# A nanobody against a Denitrobaculum 2OG-Fe(II) oxygenase

The binder, a nanobody, covered a surface of the 2OG-Fe(II) oxygenase from Denitrobaculum tricleocarpae where strands, helices and loops bring together nonpolar and acidic side chains. All structures and outcomes here were model predictions, and experiments might show something different.

Target sequence: MQGAAPYGVLQYVIRNRQIQKYLDEKLARRIRPEVEKAFQTGFSKREDYRIAAYAAASGDSLAAHRDNPTAKTRHRRFSVFVTLNAEDFEGGALRFREYGCQDYRVGTGSAIIWSCSLLHEVRPVTQGQRFILGTHFFGN

Starting nanobody, numbered sequentially: QVQLQESGGGLVQAGGSLRLSCAASGSTSSPLSEGWYRQAPGKQREFVAISAFGVEFYAGSVKGRFTISRDNAKNTVYLQMNSLEPEDTAVYYCNVWEGRNRYWGQGTQVTVSA

Structure prediction before any mutation:
């Protein structure tokens, strides 16, 4: 089964419009030029911002998947997350298994951006709790 | 520089309630996240509750019993703890991320007697 749906983690949509506007200004605005440089293309739209929680107690992970494989997700071009509490957990790294065994972790307040078409997984959180802020960008 | 001061700890009977407060002083810009952690003797510090961007998360062991909240006018974060159990006994710490820095309070002791 391919799709965006194999998330065994809690997700909460950010509904406060002032916070949404703040994230558009501080996150999307900063990301757009980097995406244009790296991918030679951009974006004009986003999905809702979401916060996801991964707990070691339940062994939370995300199995390898792509973010845009279904009709409902095919619009997605770039995925992003920002780590909210990097010192509070172990494990939970992003891995792109088609490109080897490299694990990607970033510090609190830093973002990882990738093409929605890349196969990726989130390795199990082995201690603590991992919180990230994420969304998908599209359009243009 | 942000300084955090916890208060409201103490001794309480099982089934009782306490409200912890975490007053922040110094810089008061909007933090990335704020939360409560606890450490029992001989154990690692564990997550209790976090509030980030208006979204609240709780450890499974306290969900439904504990509530995190904020009073912006007082620049104070609270942890309301209801239906306390002896297993909740620990030193409770608040923390915030502001900018790229993480700040911790000194902790407040909560002891729940059977």
């Amino acid at each position: 089964m391919q799709g965006a749906a194999p998330y065994g983690v809690l997700q909460y949509v950010i509904r406060n419009r002032q916070i949404q506007k703040y994230l558009d200004e501080k996150l999307a605005r900063r990301i757009r030029p980097e995406v244009e440089k790296a991918f030679q293309t951009g974006f004009s739209k986003r999905e809702d911002y979401r916060i996801a929680a991964y707990a070691a107690a339940s062994g939370d992970s995300l199995a390898a998947h792509r973010d845009n494989p279904t009709a409902k997700t095919r619009h997605r071009r770039f995925s992003v997350f920002v780590t909210l509490n990097a010192e509070d957990f172990e494990g939970g790294a992003l891995r792109f298994r088609e490109y080897g065994c490299q694990d990607y972790r970033v510090g609190t307040g830093s973002a990882i951006i990738w093409s929605c078409s890349l196969l990726h997984e989130v390795r199990p959180v082995t201690q603590g709790q991992r919180f990230i802020l994420g969304t998908h960008f599209f359009g243009n | 520089q942000v300084q955090l001061q916890e208060s409201g700890g103490g001794l309480v009977q099982a089934g009782g309630s306490l409200r912890l407060s975490c007053a922040a002083s110094g810089s008061t810009s909007s933090p990335l996240s704020e939360g409560w952690y606890r450490q029992a003797p001989g154990k690692q510090r564990e997550f209790v509750a976090i509030s980030a961007f208006g979204v609240e998360f709780y450890a499974g062991s306290v969900k439904g019993r504990f509530t995190i909240s904020r009073d912006n006018a007082k620049n104070t974060v609270y942890l309301q703890m209801n239906s306390l159990e002896p297993e909740d006994t620990a030193v409770y710490y608040c923390n915030v991320w502001e900018g790229r820095n993480r700040y911790w309070g000194q902790g407040t002791q909560v002891t729940v007697s059977a």

At the start, the binder's CDR2 residues I50, F53, V55 and F57 lay on the nonpolar area, beside framework F47. The binder's Y37 hydrogen-bonded to target D88, and its CDR3 residue R102 formed a salt bridge with the same aspartate. Each round edited the parent, meaning the best design so far, and was compared with it.

## 1. F53→T/G54→W

For F53→T/G54→W, weaker binding was computed. The binder's F53 had nestled among target I14, I19, Y22, L23, I51 and L84, while its G54 only grazed target I19. The variant had no reliable pose. Threonine may have underfilled this hydrophobic pocket, or tryptophan may have crowded its rim.

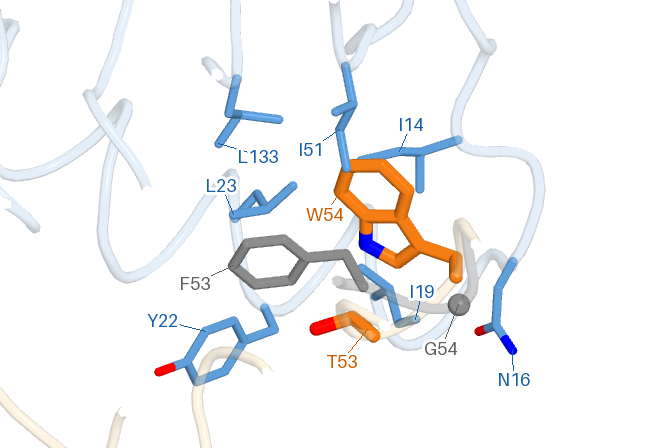
F53→T/G54→W, laid onto the parent's pose near target I19, Y22 and L23, with old side chains gray, new ones orange and target residues blue. Each close-up shows one of several predicted models, with close polar atoms joined by dashes; the description keeps to bonds found in a majority of the models.

## 2. W97→M/R100→D

The W97→M/R100→D form was predicted to perform worse than the parent. In CDR3, W97 had rested on target E87 and T108, and R100 had brushed target T108. The variant could not be placed with confidence. Swapping a positive charge for a negative one near an acidic patch may have hurt, though the methionine could also have contributed.

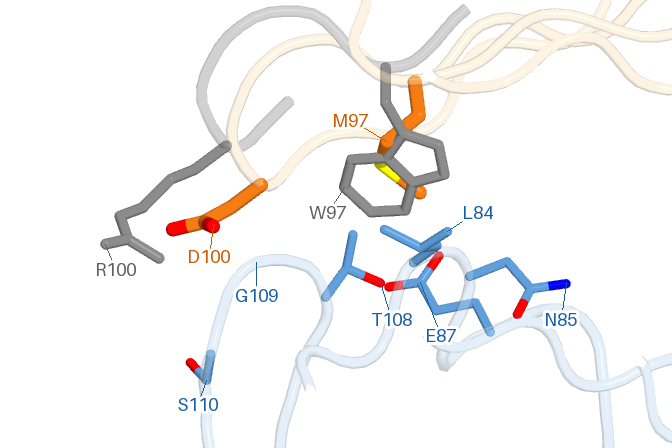
W97→M/R100→D beside target E87, T108 and G109.

## 3. F53→Q/F57→Y

The modelled effect of F53→Q/F57→Y on binding was unfavorable. The binder's F57 had lain across target Y12, I51, A53 and F131, a strand surface next to the pocket. No dependable pose emerged. Both edits brought polar groups to nonpolar sites, where shedding water is costly unless a hydrogen-bond partner is available.

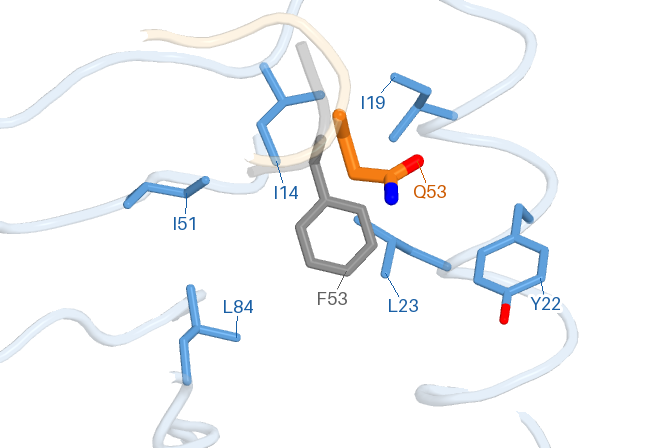
F53→Q, laid onto the parent's pose among target I19, Y22, L23 and I51.

## 4. L32→D/F57→N

Binding was computed to weaken with L32→D/F57→N. The CDR1 residue L32 had only skimmed target T108 and G109, whereas binder F57 had covered the strand surface. The variant's placement was uncertain. Losing the ring was a plausible cause, but the added charge was not tested separately.

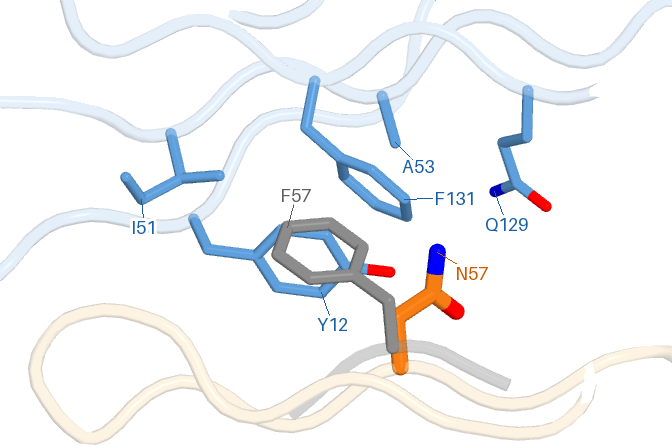
F57→N near target Y12, I51, A53 and F131.

## 5. S30→T/A52→I

The S30→T/A52→I form was predicted to far outperform the parent, and it became the new parent. Binder position 30 made no steady target contact before or after. The binder's A52 had hardly reached target I51 and L84, while isoleucine packed against target I51 and F131. Filling a nonpolar gap was the likelier explanation, although the edits were made together.

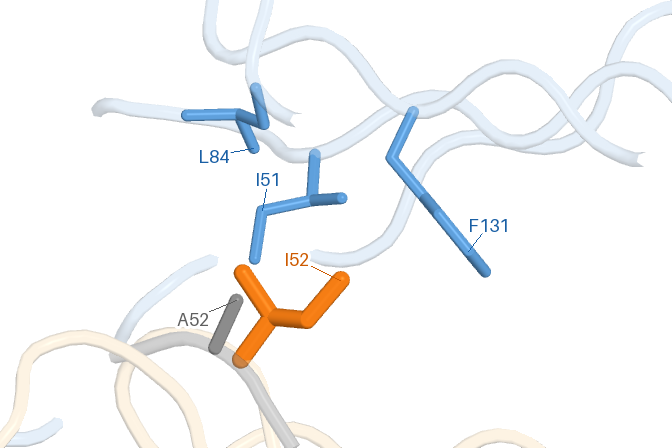
A52→I with target I51, L84 and F131.

## 6. F57→Y/R102→N

F57→Y/R102→N was modelled as strongly unfavorable for binding. In this parent, binder R102 formed salt bridges with target E87 and D88, which a short, neutral asparagine could not reproduce. Tyrosine also added a hydroxyl to the ring lying on the target's strands. Without a trustworthy pose, the loss could not be traced to either edit.

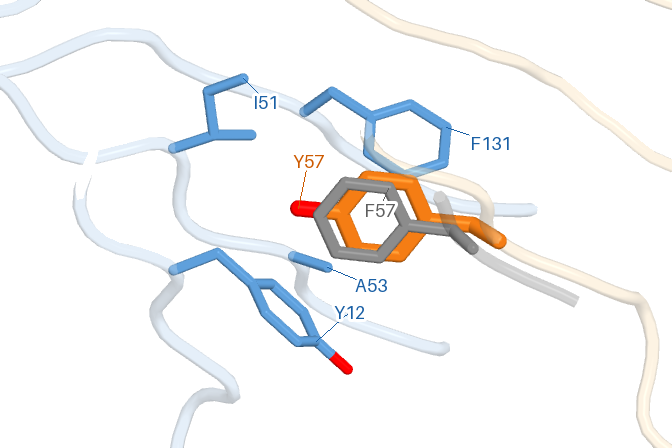
F57→Y beside target Y12, I51, A53 and F131.

## 7. F57→S

The computation gave weaker binding for F57→S. The binder's serine still touched target Y12 and F131, but lost the phenylalanine's contacts with target I51 and A53. As a lone edit, it suggested that this position needed enough nonpolar area to span the strand surface.

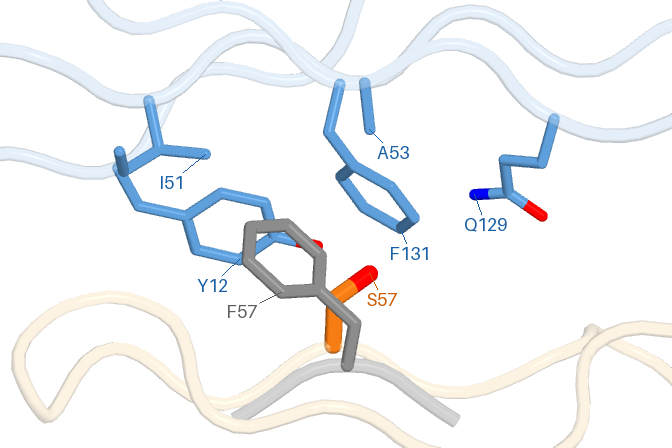
F57→S with target Y12, I51, A53 and F131.

## 8. F53→G/F57→Y

The F53→G/F57→Y form was expected to fare far worse than the parent. The binder's F53 had been contacting target I14, I19, L23, I51 and L133, and glycine left no side chain to do so. No convincing pose was found. An emptied pocket was a likely cause, with the tyrosine's share unknown.

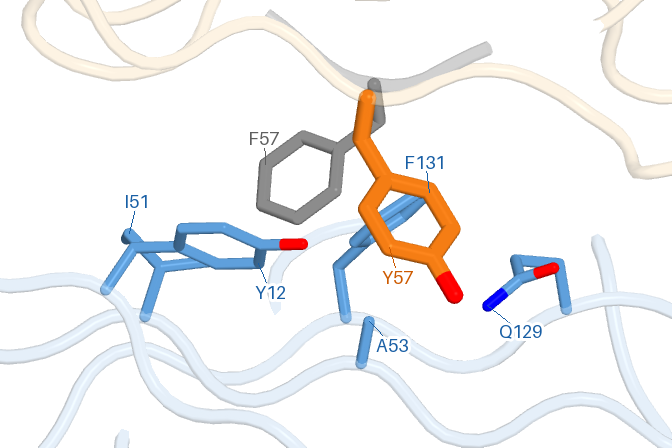
F57→Y near target Y12, I51 and F131.

## 9. I50→D/F53→Y

The predicted effect of I50→D/F53→Y was strongly unfavorable. The binder's I50 had leaned on target F131, and its F53 had occupied the pocket. The variant's position was unresolved. A carboxylate against an aromatic face and a hydroxyl among aliphatic side chains could each have been costly to bury.

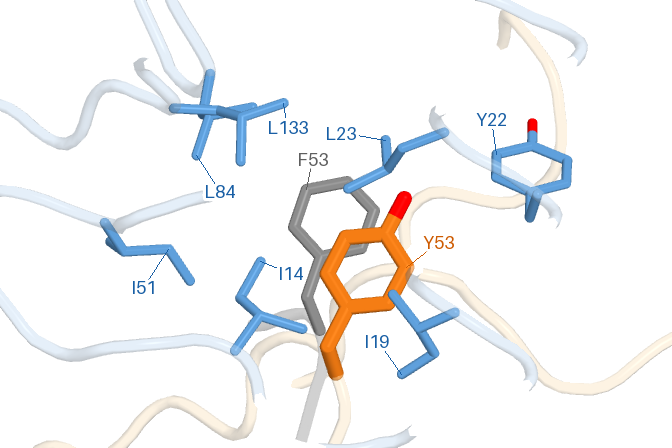
F53→Y, laid onto the parent's pose among target I19, L23, I51 and L133.

## 10. F53→L/R102→S

Much weaker binding was computed for F53→L/R102→S. The binder's leucine stayed in the pocket, keeping target I14, I19, L23 and L133 and trading target I51 for Y22. Serine at binder position 102 lost the salt bridges to target E87 and D88 and merely grazed E87. The contacts pointed to the lost charge pairing as the larger problem.

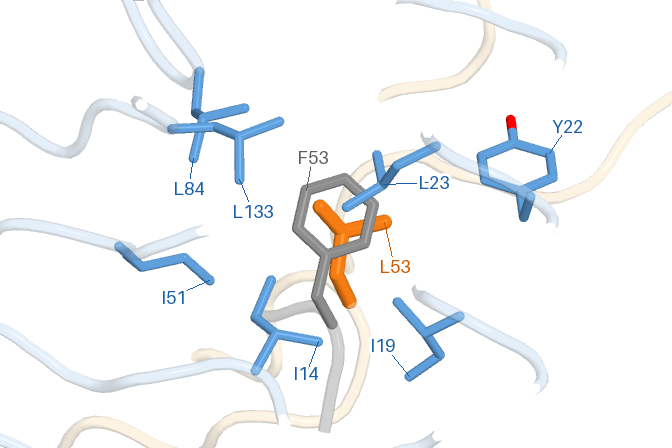
F53→L among target I14, I19, Y22, L23 and L133.

## 11. F53→W/R102→H

The F53→W/R102→H form was predicted to trail the parent. The new tryptophan met target I19, Y22, L23 and L133, but no longer I14 or I51. The histidine, shorter than arginine and mostly uncharged at neutral pH, formed no salt bridge and only skimmed target L84, N85, E87 and T108. The binder's W97 gained contact with target G109, which apparently did not compensate.

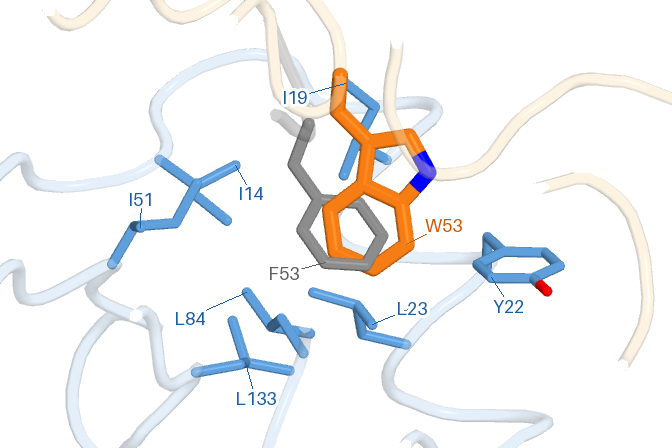
F53→W among target I19, Y22, L23 and L133.

## 12. W97→L

W97→L was modelled as favorable for binding and was carried forward. In the parent, the binder's tryptophan had rested on target T108, and leucine reached target L84 as well. The binder's R100 also gained contact with target G109, and its R102 with target N85. The smaller, branched side chain may have let CDR3 settle closer to the surface.

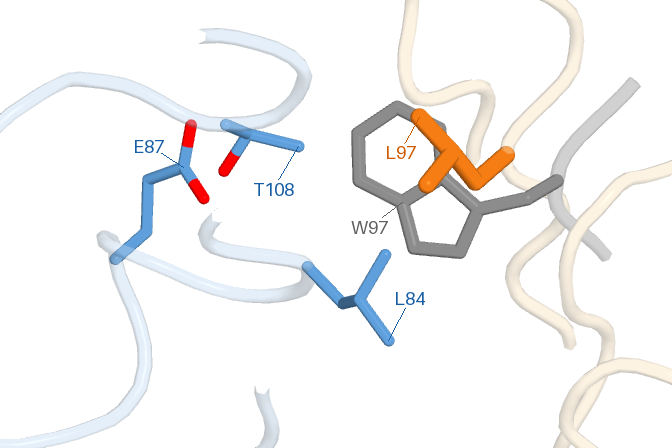
W97→L beside target L84, E87 and T108.

## 13. F53→L/E98→V

Tighter binding was computed for F53→L/E98→V, which became the parent. The binder's leucine kept target I19, Y22, L23 and L133 while giving up I14 and I51. Binder position 98 had no steady target contact in either form, so the contacts did not explain the gain. Removing a negative charge from the loop facing the acidic patch might have helped. Leucine was at least compatible with the pocket, which supported blaming R102→S in round 10.

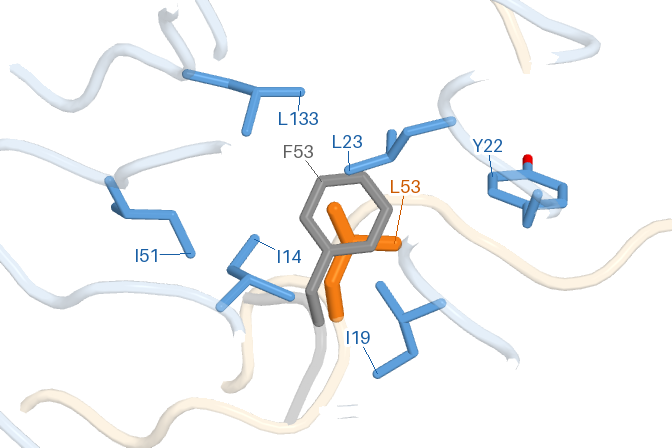
F53→L with target I19, Y22, L23 and L133.

## 14. F57→V/R102→N

The F57→V/R102→N form was predicted to fall far behind the parent. The binder's valine touched target Y12 and F131 but lost target I51 and A53, much as serine had. The asparagine hydrogen-bonded to target E87, replacing the arginine's salt bridges to E87 and D88 and its packing on target N85 and T108. The binder's L53 also exchanged target Y22 for I14. Both edits probably cost something, in unknown proportions.

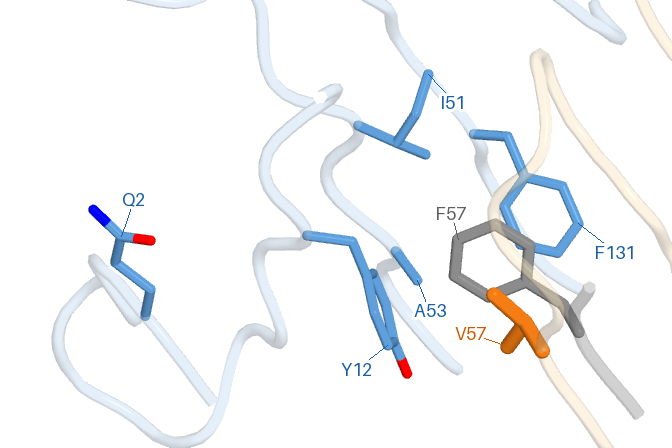
F57→V near target Y12, I51, A53 and F131.

## 15. I52→T

The modelled effect of I52→T was strongly unfavorable. The binder's isoleucine had packed against target I51, L84 and F131, whereas threonine hardly reached I51 and L84, much like the original alanine. Nearby, binder L53 shifted from target Y22 toward I14 and I51, and binder R102 lost target T108. This lone edit suggested that position 52 needed nonpolar bulk, which β-branching alone could not replace.

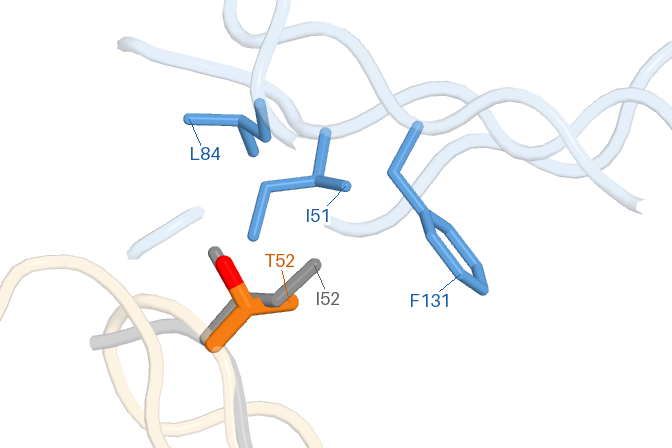
I52→T with target I51, L84 and F131.

## 16. L32→I/S33→T

Binding was computed to tighten with L32→I/S33→T, and both edits were kept. The binder's L32 had brushed target Y22, and isoleucine lightly touched target L84 too. The binder's S33 had made no steady contact, while threonine packed on target L84. Its extra methyl group may have extended the nonpolar interface, though neither edit was tested alone.

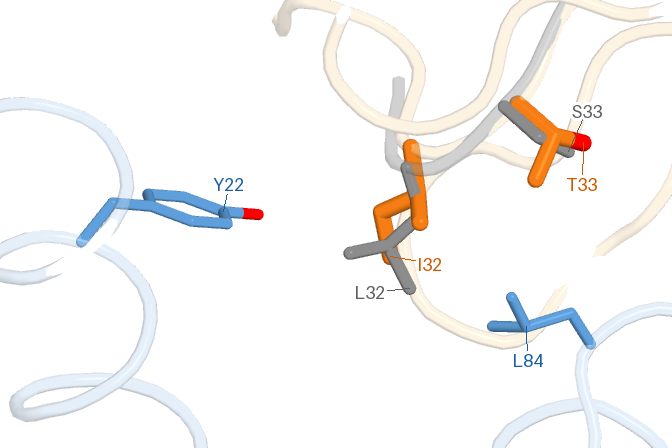
L32→I/S33→T beside target Y22 and L84.

## The resulting design

The best design overall came from round 16 and carried S30→T/L32→I/S33→T/A52→I/F53→L/W97→L/E98→V. It was predicted to bind far better than the starting nanobody, with a confidently modelled interface.

Final sequence: QVQLQESGGGLVQAGGSLRLSCAASGSTSTPITEGWYRQAPGKQREFVAISILGVEFYAGSVKGRFTISRDNAKNTVYLQMNSLEPEDTAVYYCNVLVGRNRYWGQGTQVTVSA

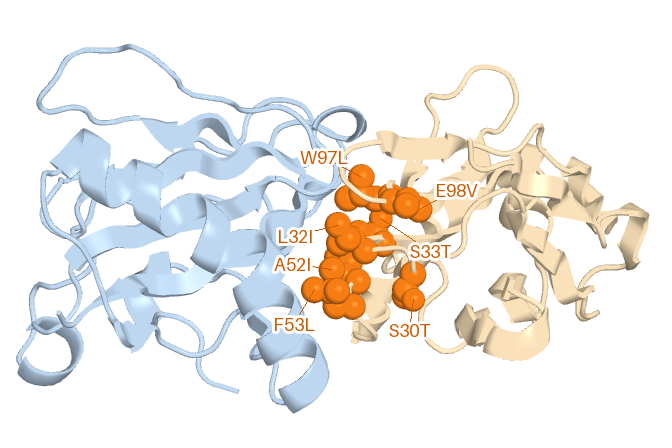
The whole final complex, with the target pale blue, the binder pale orange and side chains that differ from the start as orange spheres.

## What the predictions favored

On the target's strands, the predictions favored close nonpolar packing: isoleucine at binder position 52 against target I51, L84 and F131, and phenylalanine at 57 across target I51, A53 and F131. The binder's F47, I50 and V55 completed this cover. The pocket lined by target I19, L23 and L133 accepted leucine or phenylalanine at binder position 53. Around target L84, the favored designs had leucine at binder position 97 and threonine at 33.

At the acidic patch, they favored arginine at binder position 102, pairing with target E87 and D88 while binder Y37 hydrogen-bonded to D88. Every variant lacking that arginine was predicted to bind worse, though each carried another edit. The final model also had hydrogen bonds from binder Q44 to target Q127 and from binder R100 to target S110.

The clearest things to avoid were small polar side chains at binder positions 52 and 57. Paired edits also argued, less directly, against tiny or polar residues at 53, tyrosine at 57, and aspartate at 32, 50 or 100.